User: An arginine in a loop stands out at this site on the target, bifunctional (p)ppGpp synthetase/guanosine-3',5'-bis(diphosphate) 3'-pyrophosphohydrolase. What does a nanobody need to bind here?

Target: MSTLERAIVVATRAHEGQYDKGGAAYILHPLRVMMQVSTPEQRIVAVLHDVIEDTPLTLSDLAREGFTLKILAALLALSRRDGESYEDFVVRLGCDPLARTVKMADLADNSDLSRIACPGPADLARLARYRQASAYLQALA

Starting nanobody: EVQLVESGGGLVQTGDSLRLSCAASGSDIRYSRTAWFRQAPGKQRELVARVKRNGAIVYADFAKVRFTISRDTAKQTVYLQMSSLRPEDTAVYYCAVTEDDDEYWGQGTQVTVSS

The two are predicted to dock like this:
Amino acid sequence: MSTLERAIVVATRAHEGQYDKGGAAYILHPLRVMMQVSTPEQRIVAVLHDVIEDTPLTLSDLAREGFTLKILAALLALSRRDGESYEDFVVRLGCDPLARTVKMADLADNSDLSRIACPGPADLARLARYRQASAYLQALA
Amino acid sequence: EVQLVESGGGLVQTGDSLRLSCAASGSDIRYSRTAWFRQAPGKQRELVARVKRNGAIVYADFAKVRFTISRDTAKQTVYLQMSSLRPEDTAVYYCAVTEDDDEYWGQGTQVTVSS
Repeated sequence: MSTLERAIVVATRAHEGQYDKGGAAYILHPLRVMMQVSTPEQRIVAVLHDVIEDTPLTLSDLAREGFTLKILAALLALSRRDGESYEDFVVRLGCDPLARTVKMADLADNSDLSRIACPGPADLARLARYRQASAYLQALA
Repeated sequence: EVQLVESGGGLVQTGDSLRLSCAASGSDIRYSRTAWFRQAPGKQRELVARVKRNGAIVYADFAKVRFTISRDTAKQTVYLQMSSLRPEDTAVYYCAVTEDDDEYWGQGTQVTVSS
């Protein structure tokens, strides 16, 4: 059975060399999200939540690392499907309590305007969508 | 603001090759997921191929052998090389870019494969 420390190693290696739009190492985002949640399972899911979407690693690779079916299910729920609208994605992941908790932390981190030097109309529209998603997920809890 | 323009479609014969292009403007595809989808008449839109932000590629089963997706981040262009085309490949082909959970679509380019 894999550990939080192993998840951090896996995520850090998988995201190595990736940067956000502000030029910061991309791994800082999953790490901040991890620090916003409280249980070991939540933190494992948080630090790994972008690995499938943004790196060569697959769900099968993560299964081989020894992460539980509960963790793998939450990671799958946090992965947007082909052709899935953002609204449908949020509704679907909201059915998984672990994924829901991590997504709320993810939305909180993505809503932090302090990391955007000059927010424009597109940034504000995206923030409004994130607020709607967060409100929806909070209502399910 | 983000605009995607597909090109390269047309009428071809079974066995031919085509290269589709998708020019992206108003976005930097280095920070996005990019994909090709297709929609045949009366059917739902389906994934053909996707490039993840790190460059990893996913293909639909029907595309794995005959189609190649690629991108040129310097030109901000996504490509779909299609070979050994069949009448079943007849569809409108759409380029899609997802950036910061925002999804953008082109207007599509028609590919018609005759016998």

Advisor: Every structure and binding effect I describe is computed rather than measured. Each step alters the template, meaning the best nanobody so far, and numbering is sequential along each chain, not by antibody convention.

User: Glu99 in CDR3 forms a salt bridge with target Lys21. Would a variant with glutamine in place of Glu99 bind better or worse?

Advisor: Neither; predicted binding is about the same, so the template stays. Glutamine only grazes Lys21, and binder Glu103 loses its bridge to target Arg80. The charge at 99 seems dispensable.

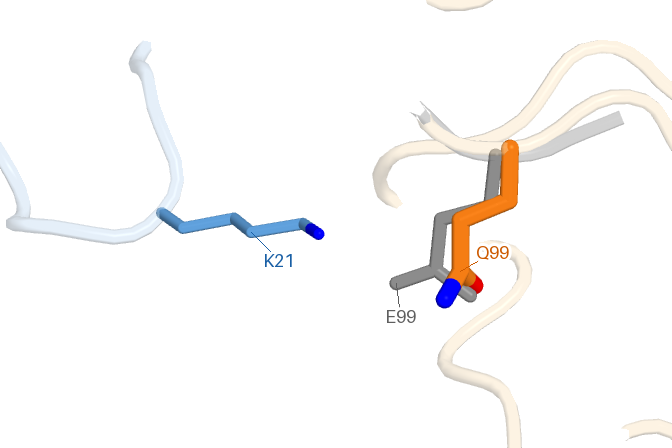
Glutamine in place of Glu99 near target Lys21, with the old side chain gray, the new orange and the target blue. Only one of the repeated predictions is pictured each time, with dashes for its possible hydrogen bonds; the text goes by what most predictions agree on, which may be fewer bonds.

User: Suppose the template acquires aspartate in place of Glu103, which pairs with target Arg80. Which way would binding move?

Advisor: Upward, the predictions say, and this becomes the template. The salt bridge persists, so the contacts alone don't explain the gain.

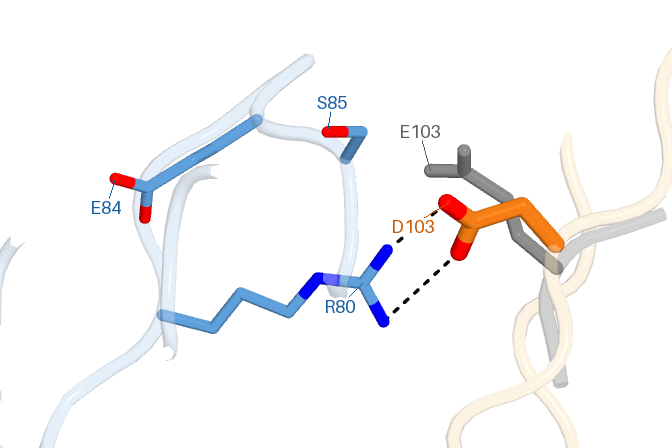
Aspartate in place of Glu103, near target Arg80, Glu84 and Ser85.

User: Asp101 hydrogen-bonds to target Arg80, Arg129 and Tyr130 and rests against Tyr86. In what direction, if any, would glycine in its place move binding?

Advisor: Downward in the predictions, so aspartate stays. No reliable pose emerges. Glycine may give up the tyrosine contacts and loosen the loop.

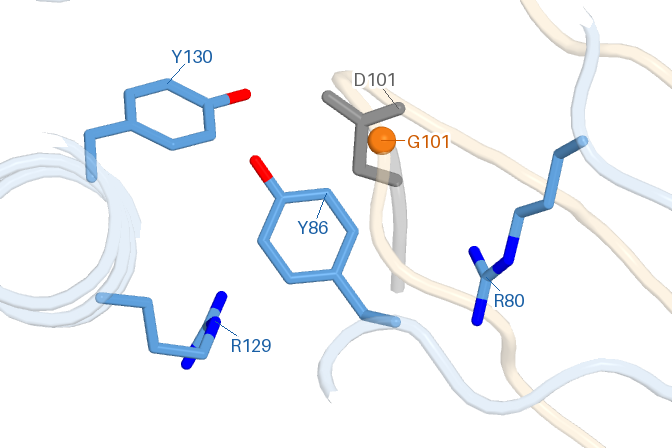
Glycine in place of Asp101, near target Arg80, Tyr86, Arg129 and Tyr130.

User: I'm considering ordering arginine in place of Glu99, the partner of target Lys21. Better or worse?

Advisor: Worse; predicted binding drops, and glutamate stays. The pose is uncertain, but since neutral glutamine is tolerated, repulsion from Lys21 or added bulk is a likelier cause than the lost bridge.

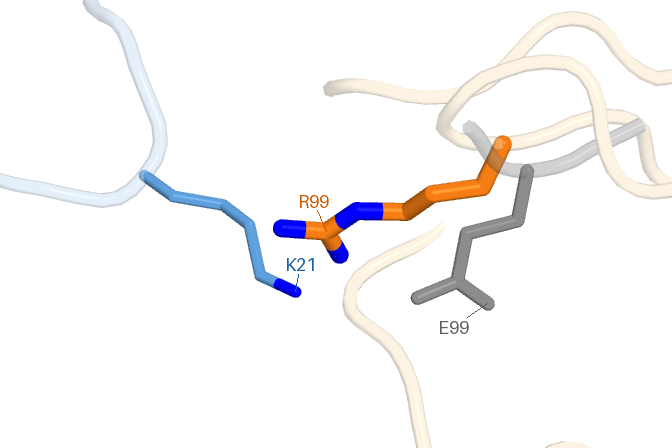
Arginine in place of Glu99, near target Lys21.

User: In CDR2, Arg53 touches target Tyr26 and bridges to target Asp54. What if the template had tyrosine in its place?

Advisor: Binding is expected to fall, so the template is unchanged. Tyrosine contacts target Gln18 and Asp54 and hydrogen-bonds to the backbone of target Tyr19. The rigid ring may fit poorly despite those contacts.

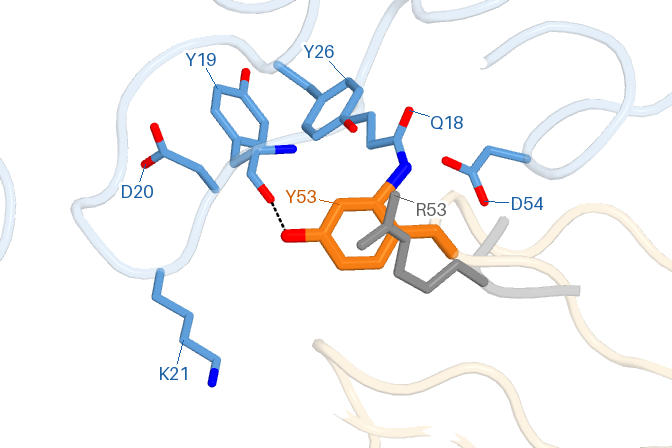
Tyrosine in place of Arg53, near target Gln18, Tyr19, Tyr26 and Asp54.

User: Would isoleucine in place of that same Arg53 move binding at all?

Advisor: Predicted binding stays put, and arginine remains. Isoleucine leans on target Gln18, while binder Lys52 gains contact with target Glu53. The bridge appears replaceable, so its loss alone probably doesn't explain the tyrosine result.

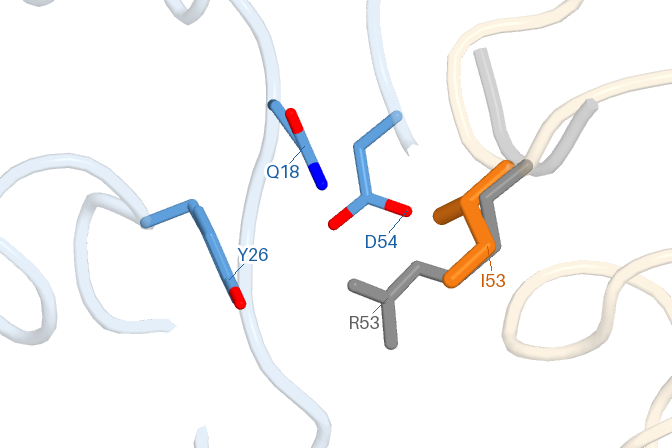
Isoleucine in place of Arg53, near target Gln18, Tyr26 and Asp54.

User: Arg50 in CDR2 pairs with target Asp82. Is lysine in place of Arg50 better or worse?

Advisor: Better; predicted binding improves, and lysine joins the template. It keeps the salt bridge and also nestles against Asp82, suggesting that the slimmer cation fits more snugly.

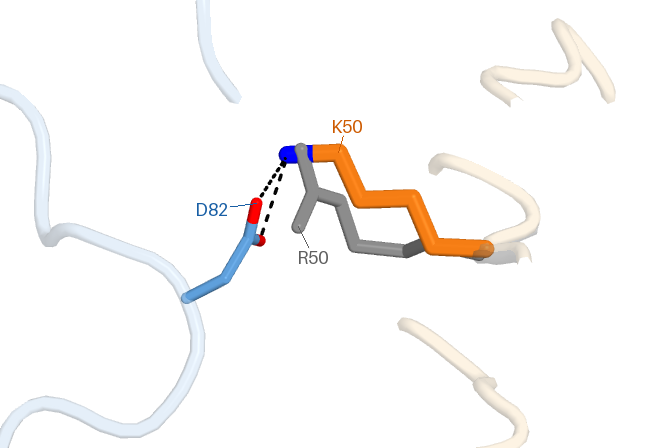
Lysine in place of Arg50, near target Asp82.

User: Asp100 bridges to target Lys21 and Arg126, while Asp101 meets target Arg80, Tyr86, Arg129 and Tyr130. Imagine arginine in place of Asp100 and tyrosine in place of Asp101. Where does binding go?

Advisor: Far down in the predictions, so neither is kept. Arg100 trades the bridges for a hydrogen bond to target Asn110. Tyr101 keeps the backbone bond to Arg80, lies against target Tyr86, Phe89 and Tyr130, and hydrogen-bonds to target Lys103 and Asp106. Reversing a charge in this basic patch is a plausible cause, though the replacements aren't separated.

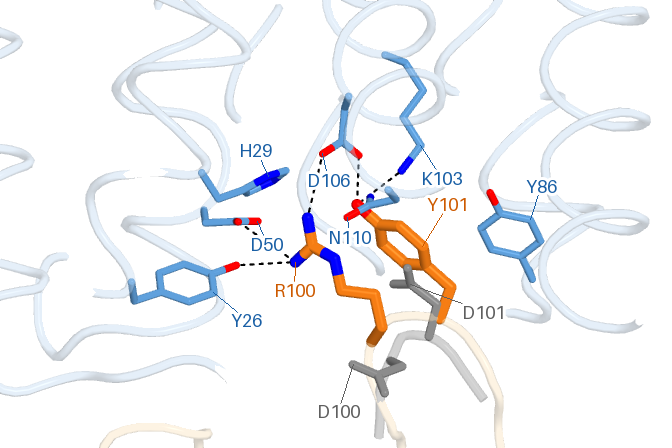
Arginine in place of Asp100 and tyrosine in place of Asp101, near target Tyr86, Lys103, Asp106 and Asn110.

User: How, if at all, would leucine in place of Asp103, the partner of target Arg80, shift binding?

Advisor: Downward, as modelled, so aspartate stays. Leucine touches target Gly83, which apparently cannot make up for the lost salt bridge.

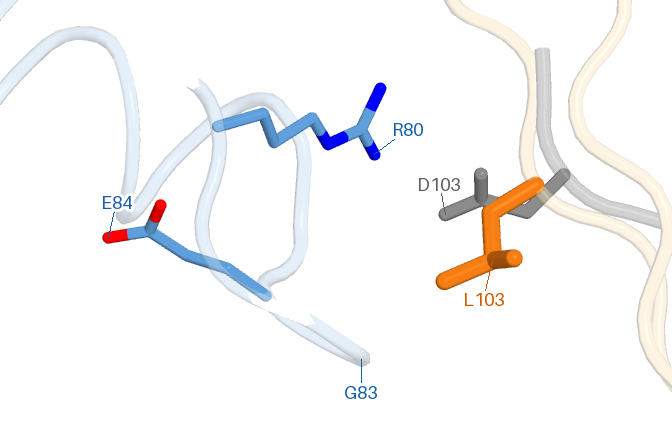
Leucine in place of Asp103, near target Arg80, Gly83 and Glu84.

User: Asp102 in CDR3 pairs with target Arg129. If I order glutamate in its place, should I expect better or worse binding?

Advisor: Neither; the prediction is about level, and the template stands. Glutamate makes the same bridge, so either length of acid seems to fit.

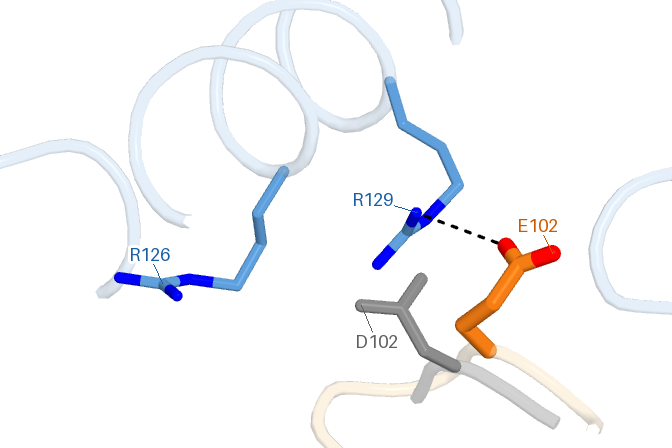
Glutamate in place of Asp102, near target Arg126 and Arg129.

User: Suppose we put alanine in place of that Asp102, plus threonine in place of Ile57, a CDR2 residue with no lasting target contact. Which way then?

Advisor: Upward, by prediction, and both enter the template. Thr57 makes no stable contact either, and Ala102 only brushes target Arg129. That bridge seems unnecessary, but the contacts don't explain the gain, and neither replacement can take sole credit.

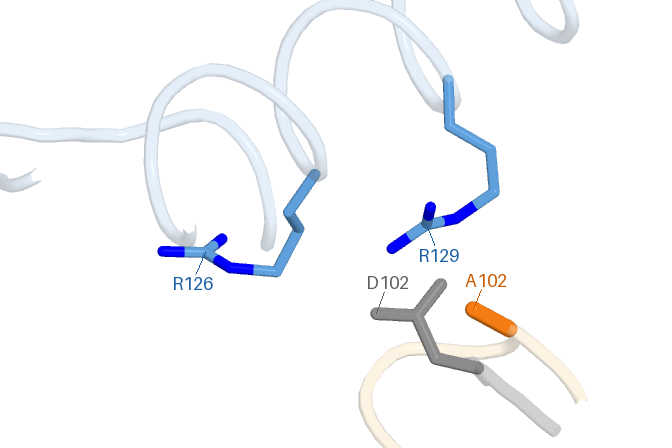
Alanine in place of Asp102, near target Arg126 and Arg129.

User: Arg33 in CDR1 bridges to target Glu53 and sits near the like-charged target Arg80. What would glycine in place of Arg33 do, together with proline in place of Ala102, beside target Arg129?

Advisor: Predicted binding falls steeply, and both are discarded. There is no dependable pose to inspect. Losing the bridge, distorting CDR3 with proline, or both could be responsible.

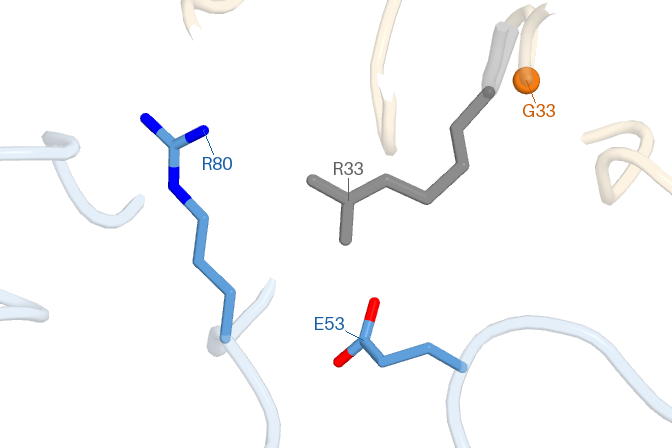
Glycine in place of Arg33, near target Glu53 and Arg80.

User: In CDR2, Lys52 hydrogen-bonds to the target backbone at Ile52 and Thr55 and touches target Glu53, while Ala56 rests on target Pro56. Is threonine in place of Lys52, with serine in place of Ala56, better or worse?

Advisor: Worse; computed binding drops, so the template holds. Thr52 hardly reaches Glu53, Ser56 skims Pro56, and binder Arg33 is no longer close to target Arg80. Threonine is probably too short for the backbone bonds, though serine may share the blame.

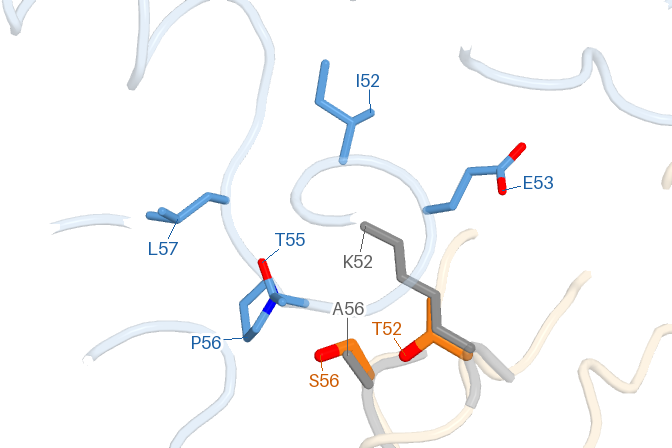
Threonine in place of Lys52 and serine in place of Ala56, near target Ile52, Glu53, Thr55 and Pro56.

User: Say the template takes valine in place of Ala102, which lightly touches target Arg129. Where would binding head?

Advisor: Downward, the predictions suggest, so alanine stays. Valine sits against Arg129, and binder Asn54 gains contact with target Pro56. Added contact doesn't explain a loss; perhaps branching next to the backbone suits this loop poorly.

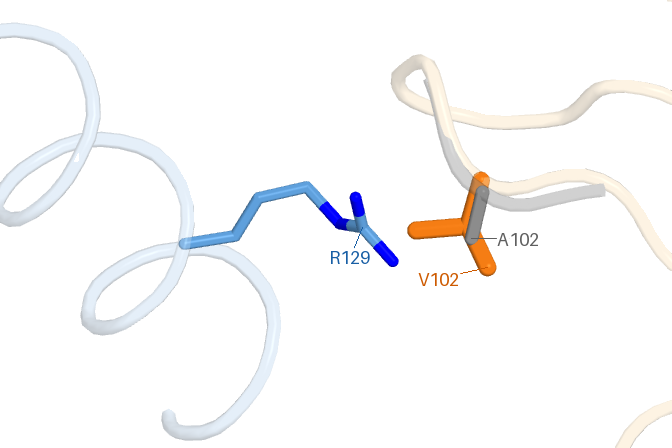
Valine in place of Ala102, near target Arg129.

User: Asn54 in CDR2 lies against target Gln18, Asp54 and Thr55. In what direction, if any, would glycine in its place move binding?

Advisor: Upward, as computed, and glycine is carried forward. Its backbone hydrogen-bonds to the backbone of target Asp54. Removing the side chain may let the loop turn more easily or approach more closely.

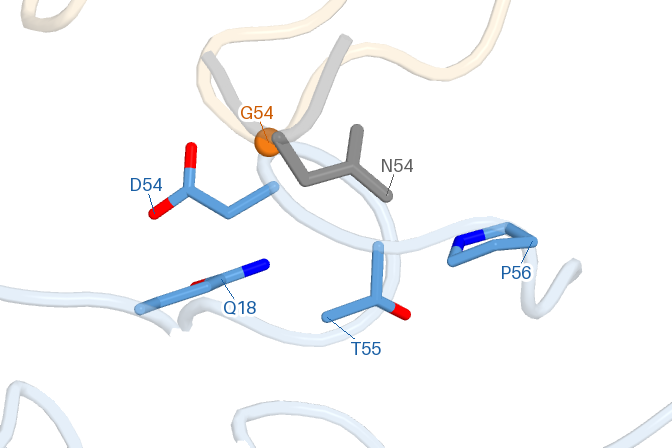
Glycine in place of Asn54, near target Gln18, Asp54, Thr55 and Pro56.

User: Which design is best overall?

Advisor: The one carrying Lys50, Gly54, Thr57, Ala102 and Asp103. It is predicted to bind far better than the start, with a confidently modelled interface.

Final nanobody: EVQLVESGGGLVQTGDSLRLSCAASGSDIRYSRTAWFRQAPGKQRELVAKVKRGGATVYADFAKVRFTISRDTAKQTVYLQMSSLRPEDTAVYYCAVTEDDADYWGQGTQVTVSS

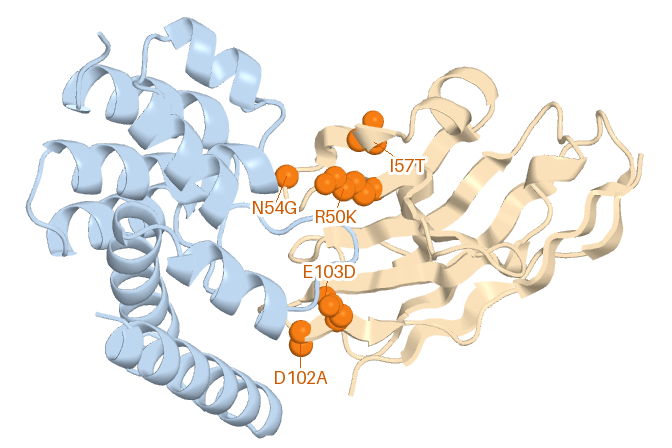
The final complex, with the target pale blue, the binder pale orange and side chains that differ from the start as orange spheres.

User: So what does this target want from a binder?

Advisor: The predictions favor short acids in CDR3: Asp100 facing target Lys21 and Arg126, Asp101 against target Tyr86 and Tyr130, and Asp103 paired with target Arg80. Binder position 99 accepts glutamate or glutamine, and alanine serves at 102, at least alongside Thr57.

Toward the target's acidic stretches, they favor cations: Arg33 for target Glu53, Lys50 for target Asp82, and a long Lys52 reaching the target backbone. Small Gly54 and Ala56 fit nearby, and position 53 accepts arginine or isoleucine. Binder Tyr31, Phe37 and Leu47 also make contact but are untested.

They disfavor arginine at 99, glycine at 101, leucine at 103, tyrosine at 53 and valine at 102, as well as Thr52 with Ser56. The largest predicted losses come from Arg100 with Tyr101 and from Gly33 with Pro102, so those pairs are the ones most worth avoiding.